# Reading a minibinder's interface with an M15 peptidase

The starting design is a 70-residue minibinder that lays its first helix against an M15 family peptidase from Marinifilaceae. All structures and effects on binding described here come from computer modelling, and none is measured.

Target: MASRSIKSLIPEMEKKARLVQEYCKTNGVSLLIYCTVRPLEEQAVLFRKSHDWKFIENKINKLESRGFGFLADIIKDVGPQKQIKSVTNAAPGESFHAYGEAFDAVPLLSGKPMWKYSDYKSGWDTYAKALKECDLTWGGNFQQKFKDLPHAQLCPGSNPLKLYPPEVIKAILTENGLLNGDY

Starting binder: MKLSKKQIKYMQAVLRAFVRYFKILQKAAKKSGNPNGELSEEDLSSFLASLSKELEKVANTSDDDLDDYY

A model of the two together, with the target as the first chain:
Amino acid sequence: MASRSIKSLIPEMEKKARLVQEYCKTNGVSLLIYCTVRPLEEQAVLFRKSHDWKFIENKINKLESRGFGFLADIIKDVGPQKQIKSVTNAAPGESFHAYGEAFDAVPLLSGKPMWKYSDYKSGWDTYAKALKECDLTWGGNFQQKFKDLPHAQLCPGSNPLKLYPPEVIKAILTENGLLNGDY
Amino acid sequence: MKLSKKQIKYMQAVLRAFVRYFKILQKAAKKSGNPNGELSEEDLSSFLASLSKELEKVANTSDDDLDDYY
Repeated sequence: MASRSIKSLIPEMEKKARLVQEYCKTNGVSLLIYCTVRPLEEQAVLFRKSHDWKFIENKINKLESRGFGFLADIIKDVGPQKQIKSVTNAAPGESFHAYGEAFDAVPLLSGKPMWKYSDYKSGWDTYAKALKECDLTWGGNFQQKFKDLPHAQLCPGSNPLKLYPPEVIKAILTENGLLNGDY
Repeated sequence: MKLSKKQIKYMQAVLRAFVRYFKILQKAAKKSGNPNGELSEEDLSSFLASLSKELEKVANTSDDDLDDYY
């Protein structure tokens, strides 16, 4: 189950999440942070719902060939999902949410989350500016196919699996309790 | 030779992850009977080689190639 607590973020990202909320509040925008750390199985389910089998199989093969078989196994283990619509291109481990380096937020208007930009332009513009002031990457600036207005991350536009070798990935995810640990 | 702002941010991400990894390795060393969490010379050498490899990879990757799409 995805965490909503900013305490689950790494210290630098937790500090920035608080500053983003403060910036928005000072400018009259209430901000709900509704996702921080996401379990790998939840990510795998979202990934399988987002794509056809050829895309999923290609990702599994790539992960296995790169030493990430332990992540590919999670995709296999969650089993088939009916494709409904694409909500993520990220396989388990390919999202900074797993590492405490991302959060999702939505501006509130009179307590109601305003999911569409067109329904609360000034709220979203304030959020975007808060992220820029905190030197965070905003998913609203991603290319159109990947646009993700709620998404904020610490690192600019990278796949963690390209930066962190398999042994580092496995160790961090095990320490965070997202993988079953060795003893 | 000058690192771009994007390369520097990716290097910071690598370093952050390796610091977390080092702490995990120290914890494992304590469990194996090294009370100060000291890594063996072999384990420390492997850690530094892996870190150096990942930093060099970022330094040799263009900003466009660093951008990865889901």

On binder helix 1, Y10, V14, A17, F18, Y21 and I24 meet a largely nonpolar stretch of the target running from P156 to I172. Binder K9, R16 and K27 form salt bridges with target carboxylates. Helix 2 contributes S50 and E54, and the C-terminal tail reaches the target through D68.

Each variant makes one substitution in the baseline, the best design so far. A substitution is carried forward only if it improves the ranking.

## 1. What does D68→A do in the tail?

Binder D68 rests against target K162 and forms a salt bridge with it.

Result: The ranking is about the same, and D68 stays. A68 hydrogen bonds to K162 through its backbone, while binder R20 loses a hydrogen bond to target N176. The tail's salt bridge appears dispensable.

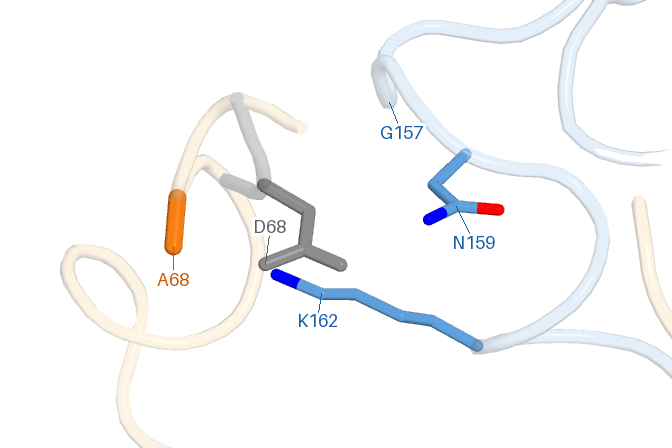
D68→A beside target G157, N159 and K162, with the old side chain gray, the new one orange and target residues blue. The close-ups each come from a single predicted structure, whose polar contacts are dashed; some don't hold up in repeat predictions, and the text doesn't count them.

## 2. How does Y69→P fare next door?

Binder Y69 has no consistent contact with the target.

Result: The variant ranks better and becomes the baseline. P69 sits against target F146 and S158, and its backbone hydrogen bonds to N159. Binder D65 and D68 gain backbone hydrogen bonds to target K162, and L66 gains one to S158. Proline restricts backbone rotation, so it may hold the tail in a shape that fits this surface.

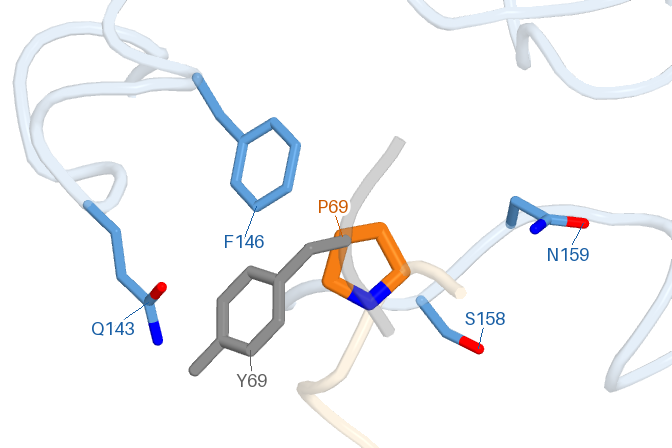
Y69→P with target Q143, F146, S158 and N159.

## 3. What happens with P69→D?

This exchanges the ring touching target F146 and S158 for a short acidic side chain.

Result: Predicted affinity is lower, so P69 stays. D69 only grazes S158 and N159, and binder L66 loses its backbone hydrogen bond to S158. Aspartate probably offers neither proline's rigidity nor a nonpolar partner for F146.

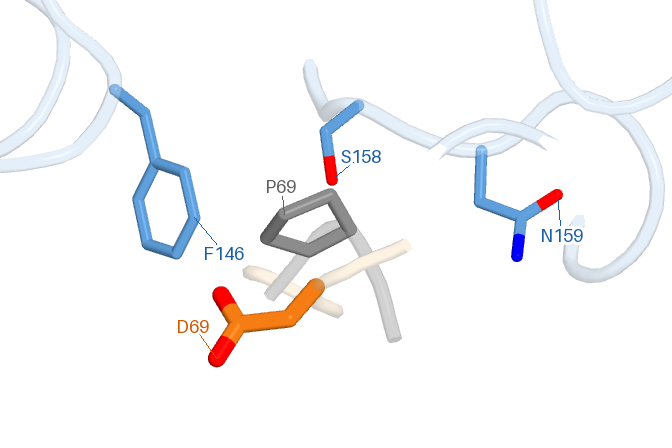
P69→D with target F146, S158 and N159.

## 4. How does helix 2 respond to E54→A?

Binder E54 lies against target P165.

Result: The substitution is computed to be favorable and joins Y69→P in the baseline. A54 just brushes target L163 and P165, and binder R16 loses contact with target L154. No added contact explains the gain. Perhaps it helps to remove a carboxylate from a nonpolar surface, where it would shed water without finding a charged partner.

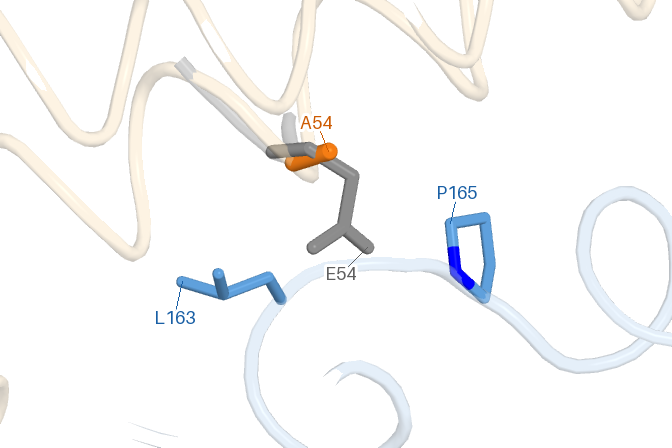
E54→A with target L163 and P165.

## 5. What does a larger ring do in F18→W?

Binder F18, midway along helix 1, nestles against target P165 and V168.

Result: The variant ranks far worse and is dropped. W18 keeps both contacts and adds Y164. However, binder V14 loses target L163, S50 loses its hydrogen bond to E167, and L66 loses its backbone pairing with S158. The bulkier ring likely shifts the binder enough to disturb these other sites.

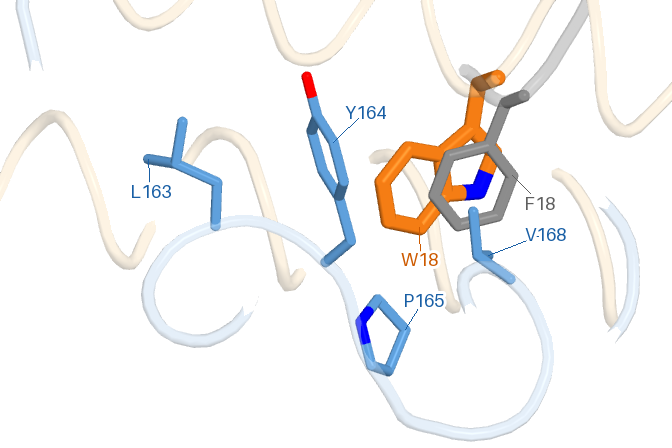
F18→W with target L163, Y164, P165 and V168.

## 6. What about another proline, D67→P?

Binder D67, in the short third helix, shares a backbone-to-backbone hydrogen bond with target S158.

Result: By the model, this variant is much less likely to bind, and D67 stays. P67 touches target K162, but the backbone pairings of both position 67 and L66 with S158 disappear. So do hydrogen bonds from binder K57 and D65 to K162. Proline lacks an amide hydrogen and limits backbone shape, either of which could upset this network.

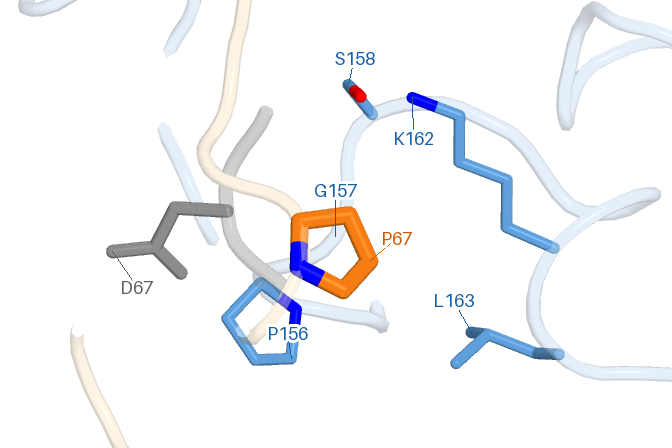
D67→P with target P156, G157, S158, K162 and L163.

## 7. How does D68→W change the tail?

In the current baseline, binder D68 hydrogen bonds to target K162 through its backbone.

Result: The ranking hardly moves, so the baseline stands. W68 keeps that bond and reaches target Q143, K145 and F146, while binder Y70 loses a hydrogen bond to the backbone of N89. The extra contact area brings no evident benefit.

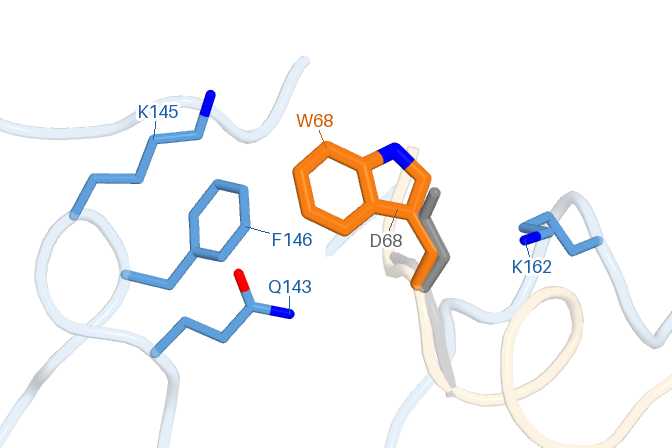
D68→W with target Q143, K145, F146 and K162.

## 8. What does a longer acid do in P69→E?

Binder P69 touches target F146, with its backbone hydrogen bonded to N159.

Result: The variant underperforms by a wide margin in silico and is set aside. E69 touches only S158, and binder L66 and D67 both lose their backbone pairing with that residue. As with aspartate, the tail seems to loosen without the ring.

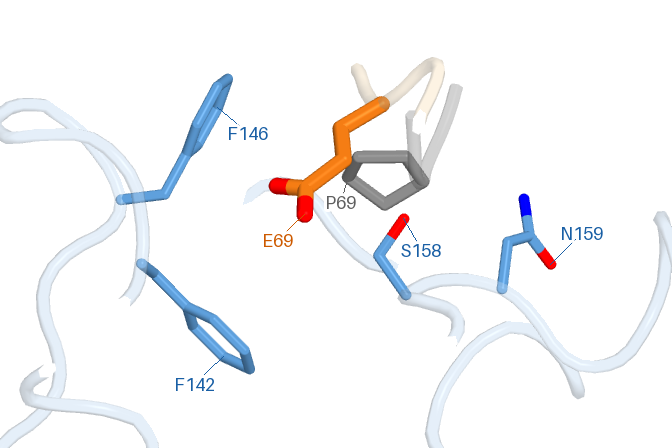
P69→E with target F142, F146, S158 and N159.

## 9. Does Y21→F make a difference?

Binder Y21 lies across target E167, V168 and A171. The substitution removes only its hydroxyl.

Result: Predicted affinity is essentially unchanged, and Y21 remains. F21 touches the same residues, which suggests that the ring supplies the useful contact.

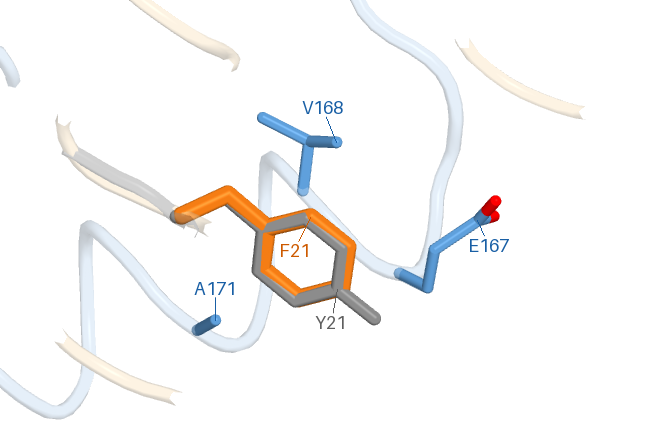
Y21→F with target E167, V168 and A171.

## 10. What is the effect of K31→L?

Binder K31, late in helix 1, makes no lasting contact with the target.

Result: The substitution is computed to be neutral and is not kept. L31 finds no stable partner either, so the position probably lies outside the interface. Elsewhere, binder K6 gains contact with target P156, and R20 loses its salt bridge to E101.

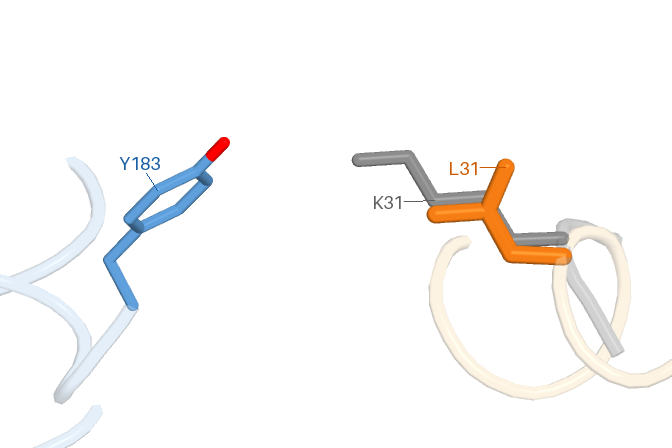
K31→L with target Y183.

## 11. How does K9→L play out?

Binder K9 forms a salt bridge with target D135 and leans on P156.

Result: The variant ranks level with the baseline, which keeps K9. L9 preserves the P156 contact but cannot pair with D135. That salt bridge may be worth little, as is common for ion pairs exposed to water.

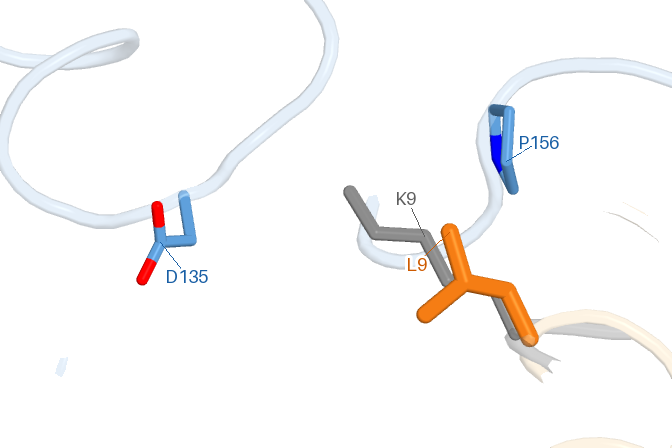
K9→L with target D135 and P156.

## 12. Where does P69→L leave the tail?

Leucine offers a flexible nonpolar side chain in place of binder P69, which meets target F146 and N159.

Result: Predicted affinity is much lower, and P69 is retained. L69 makes only glancing contact with target K162. Binder L66 loses its backbone bonds to S158, and D65 its bond to K162. With tyrosine, aspartate, glutamate and leucine all trailing proline, backbone geometry looks more important here than hydrophobicity alone.

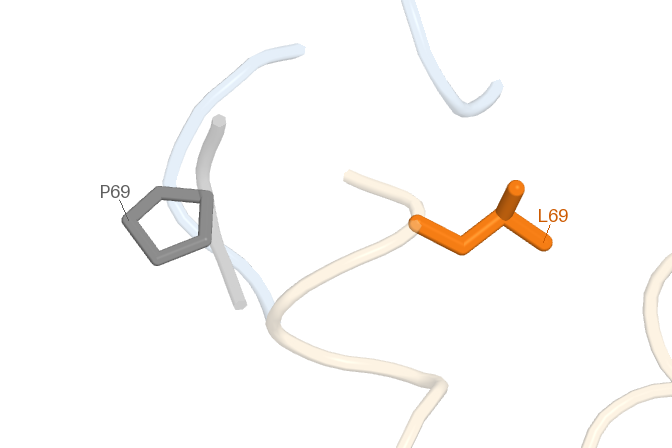
P69→L, with the old binder laid onto the new pose and no target residue close enough to draw.

## 13. What do extra methyl groups do in A17→V?

Binder A17 points from helix 1 toward target Y164 and touches it.

Result: The substitution is computed to be unfavorable, so A17 stays. V17 reaches V168 and I172 as well as Y164, but binder D67 loses its backbone pairing with target S158. Valine's branched side chain may crowd this spot, and it generally suits helices less well than alanine.

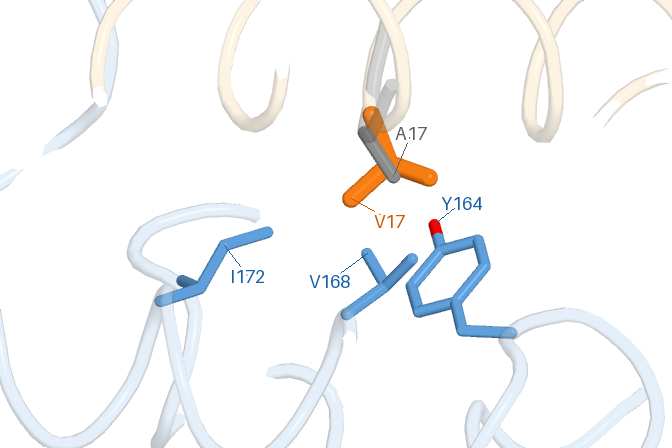
A17→V with target Y164, V168 and I172.

## 14. How does the C-terminus respond to Y70→F?

Binder Y70 contacts target N89, A90, E94 and F146, and hydrogen bonds to the backbones of N89 and A90.

Result: The two designs rank about equally, and Y70 is kept. F70 holds the same neighbors without the hydrogen bonds, so the hydroxyl seems to contribute little.

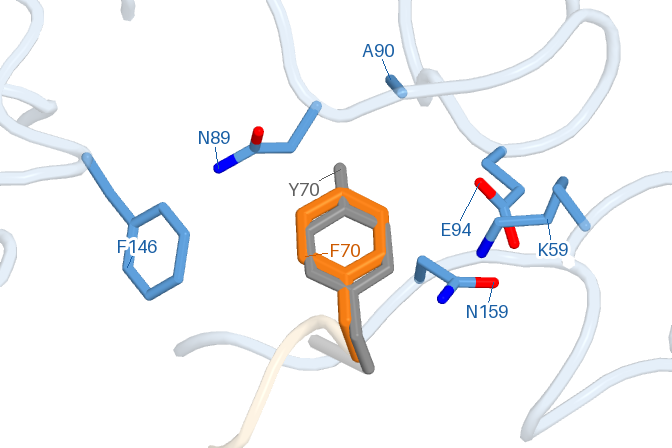
Y70→F with target K59, N89, A90, E94, F146 and N159.

## 15. And what about Y70→R?

This puts a positive charge in place of the binder ring that lies against target N89, A90, E94 and F146.

Result: By the model, the variant is about as likely to bind, and the baseline is unchanged. R70 gives up those contacts and sits near the like-charged target K145. The contacts do not explain this tolerance, but Y70 apparently matters less than its many neighbors suggest.

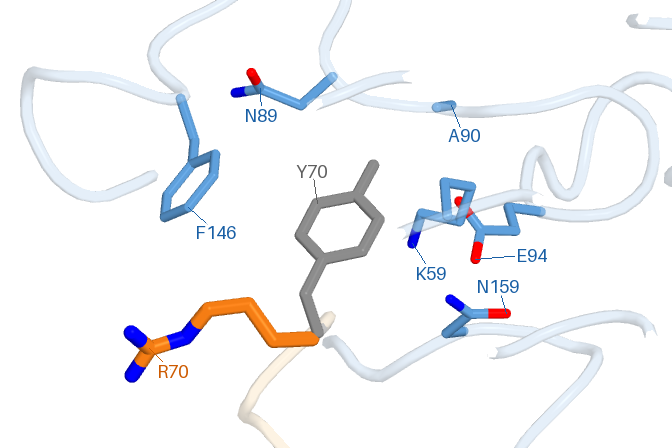
Y70→R with target K59, N89, A90, E94, F146 and N159.

## 16. What does A13→P do inside helix 1?

Binder A13 only skims target C155, L163 and Y164.

Result: There is little change in silico, and A13 remains. P13 settles against C155, while binder K9 loses its salt bridge to target D135. Proline usually strains a helix, so this neutral prediction deserves caution.

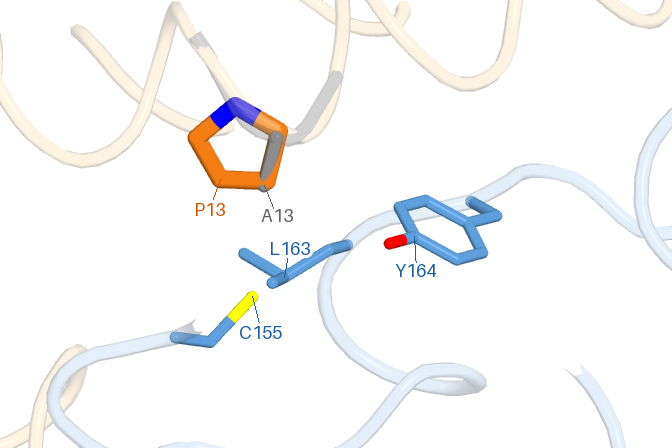
A13→P with target C155, L163 and Y164.

## 17. What follows from the charge reversal R16→E?

Binder R16 forms a salt bridge with target E12.

Result: The variant ranks worse and is not adopted. E16 has no persistent target contact. Binder V14 also loses target L163, and D67 its backbone pairing with S158. Replacing an attraction to E12 with a possible repulsion may unsettle the helix's position.

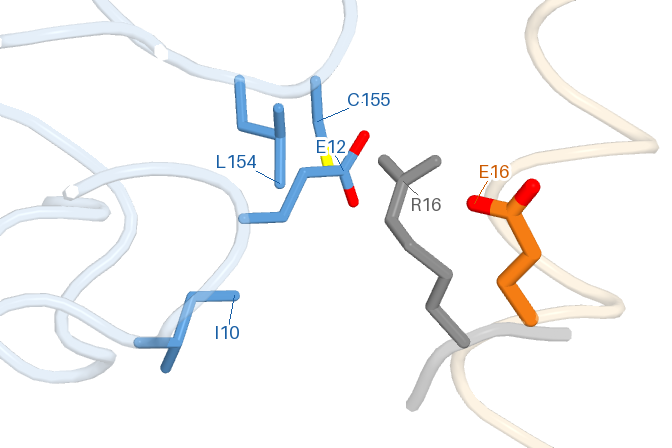
R16→E with target I10, E12, L154 and C155.

## 18. How does D68→Y compare?

Binder D68 engages target K162 through a backbone hydrogen bond.

Result: Predicted affinity stays about level, so D68 remains. Y68 keeps the bond and adds contact with target F146. Aspartate, alanine, tryptophan and tyrosine all perform similarly here, probably because each can supply the same backbone interaction.

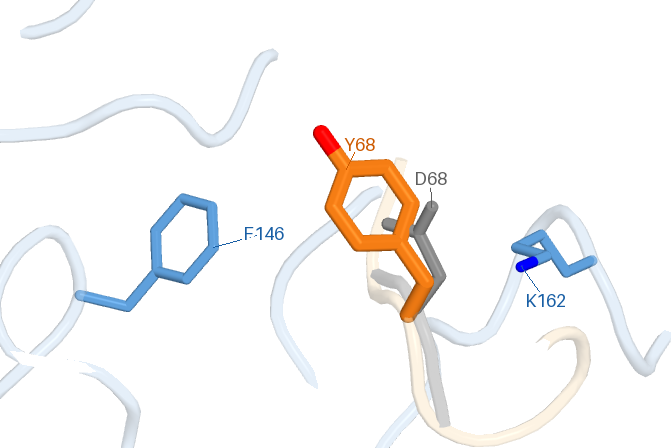
D68→Y with target F146 and K162.

## The final design

The best design is variant 4, carrying E54→A/Y69→P. It ranks far better than the start, and its interface is predicted with confidence.

Final binder: MKLSKKQIKYMQAVLRAFVRYFKILQKAAKKSGNPNGELSEEDLSSFLASLSKALEKVANTSDDDLDDPY

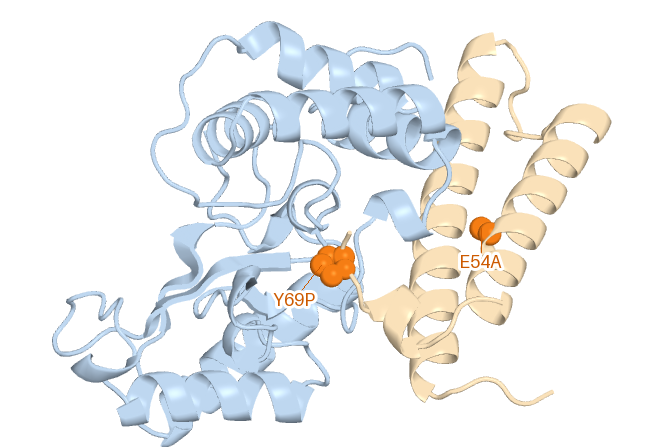
The final complex, with the target pale blue, the binder pale orange and the side chains that differ from the start as orange spheres.

## What this target wants from a binder

The predictions favor a helix fitted closely to the target's nonpolar surface from L163 to I172. On the binder, that means small alanine over valine at 17, phenylalanine over tryptophan at 18, and either tyrosine or phenylalanine at 21. Alanine is preferred to glutamate at 54, beside target P165, and arginine to glutamate at 16, facing target E12. Binder Y10, V14, R20, I24, K27 and S50 also line the interface, though their side chains are untested.

The predictions also favor a tail whose backbone, from binder 65 to 69, hydrogen bonds to target S158, N159 and K162. Proline is the best residue tried at 69, but is strongly disfavored at 67. Every variant that ranks below its baseline loses a backbone bond from L66 or D67 to S158, even when the substitution is far away. Binder positions 9, 13, 31, 68 and 70 tolerate the changes tried.

The changes to avoid, by these predictions, are added bulk at 17 or 18, an acid at 16, and anything that pulls the tail's backbone away from target S158.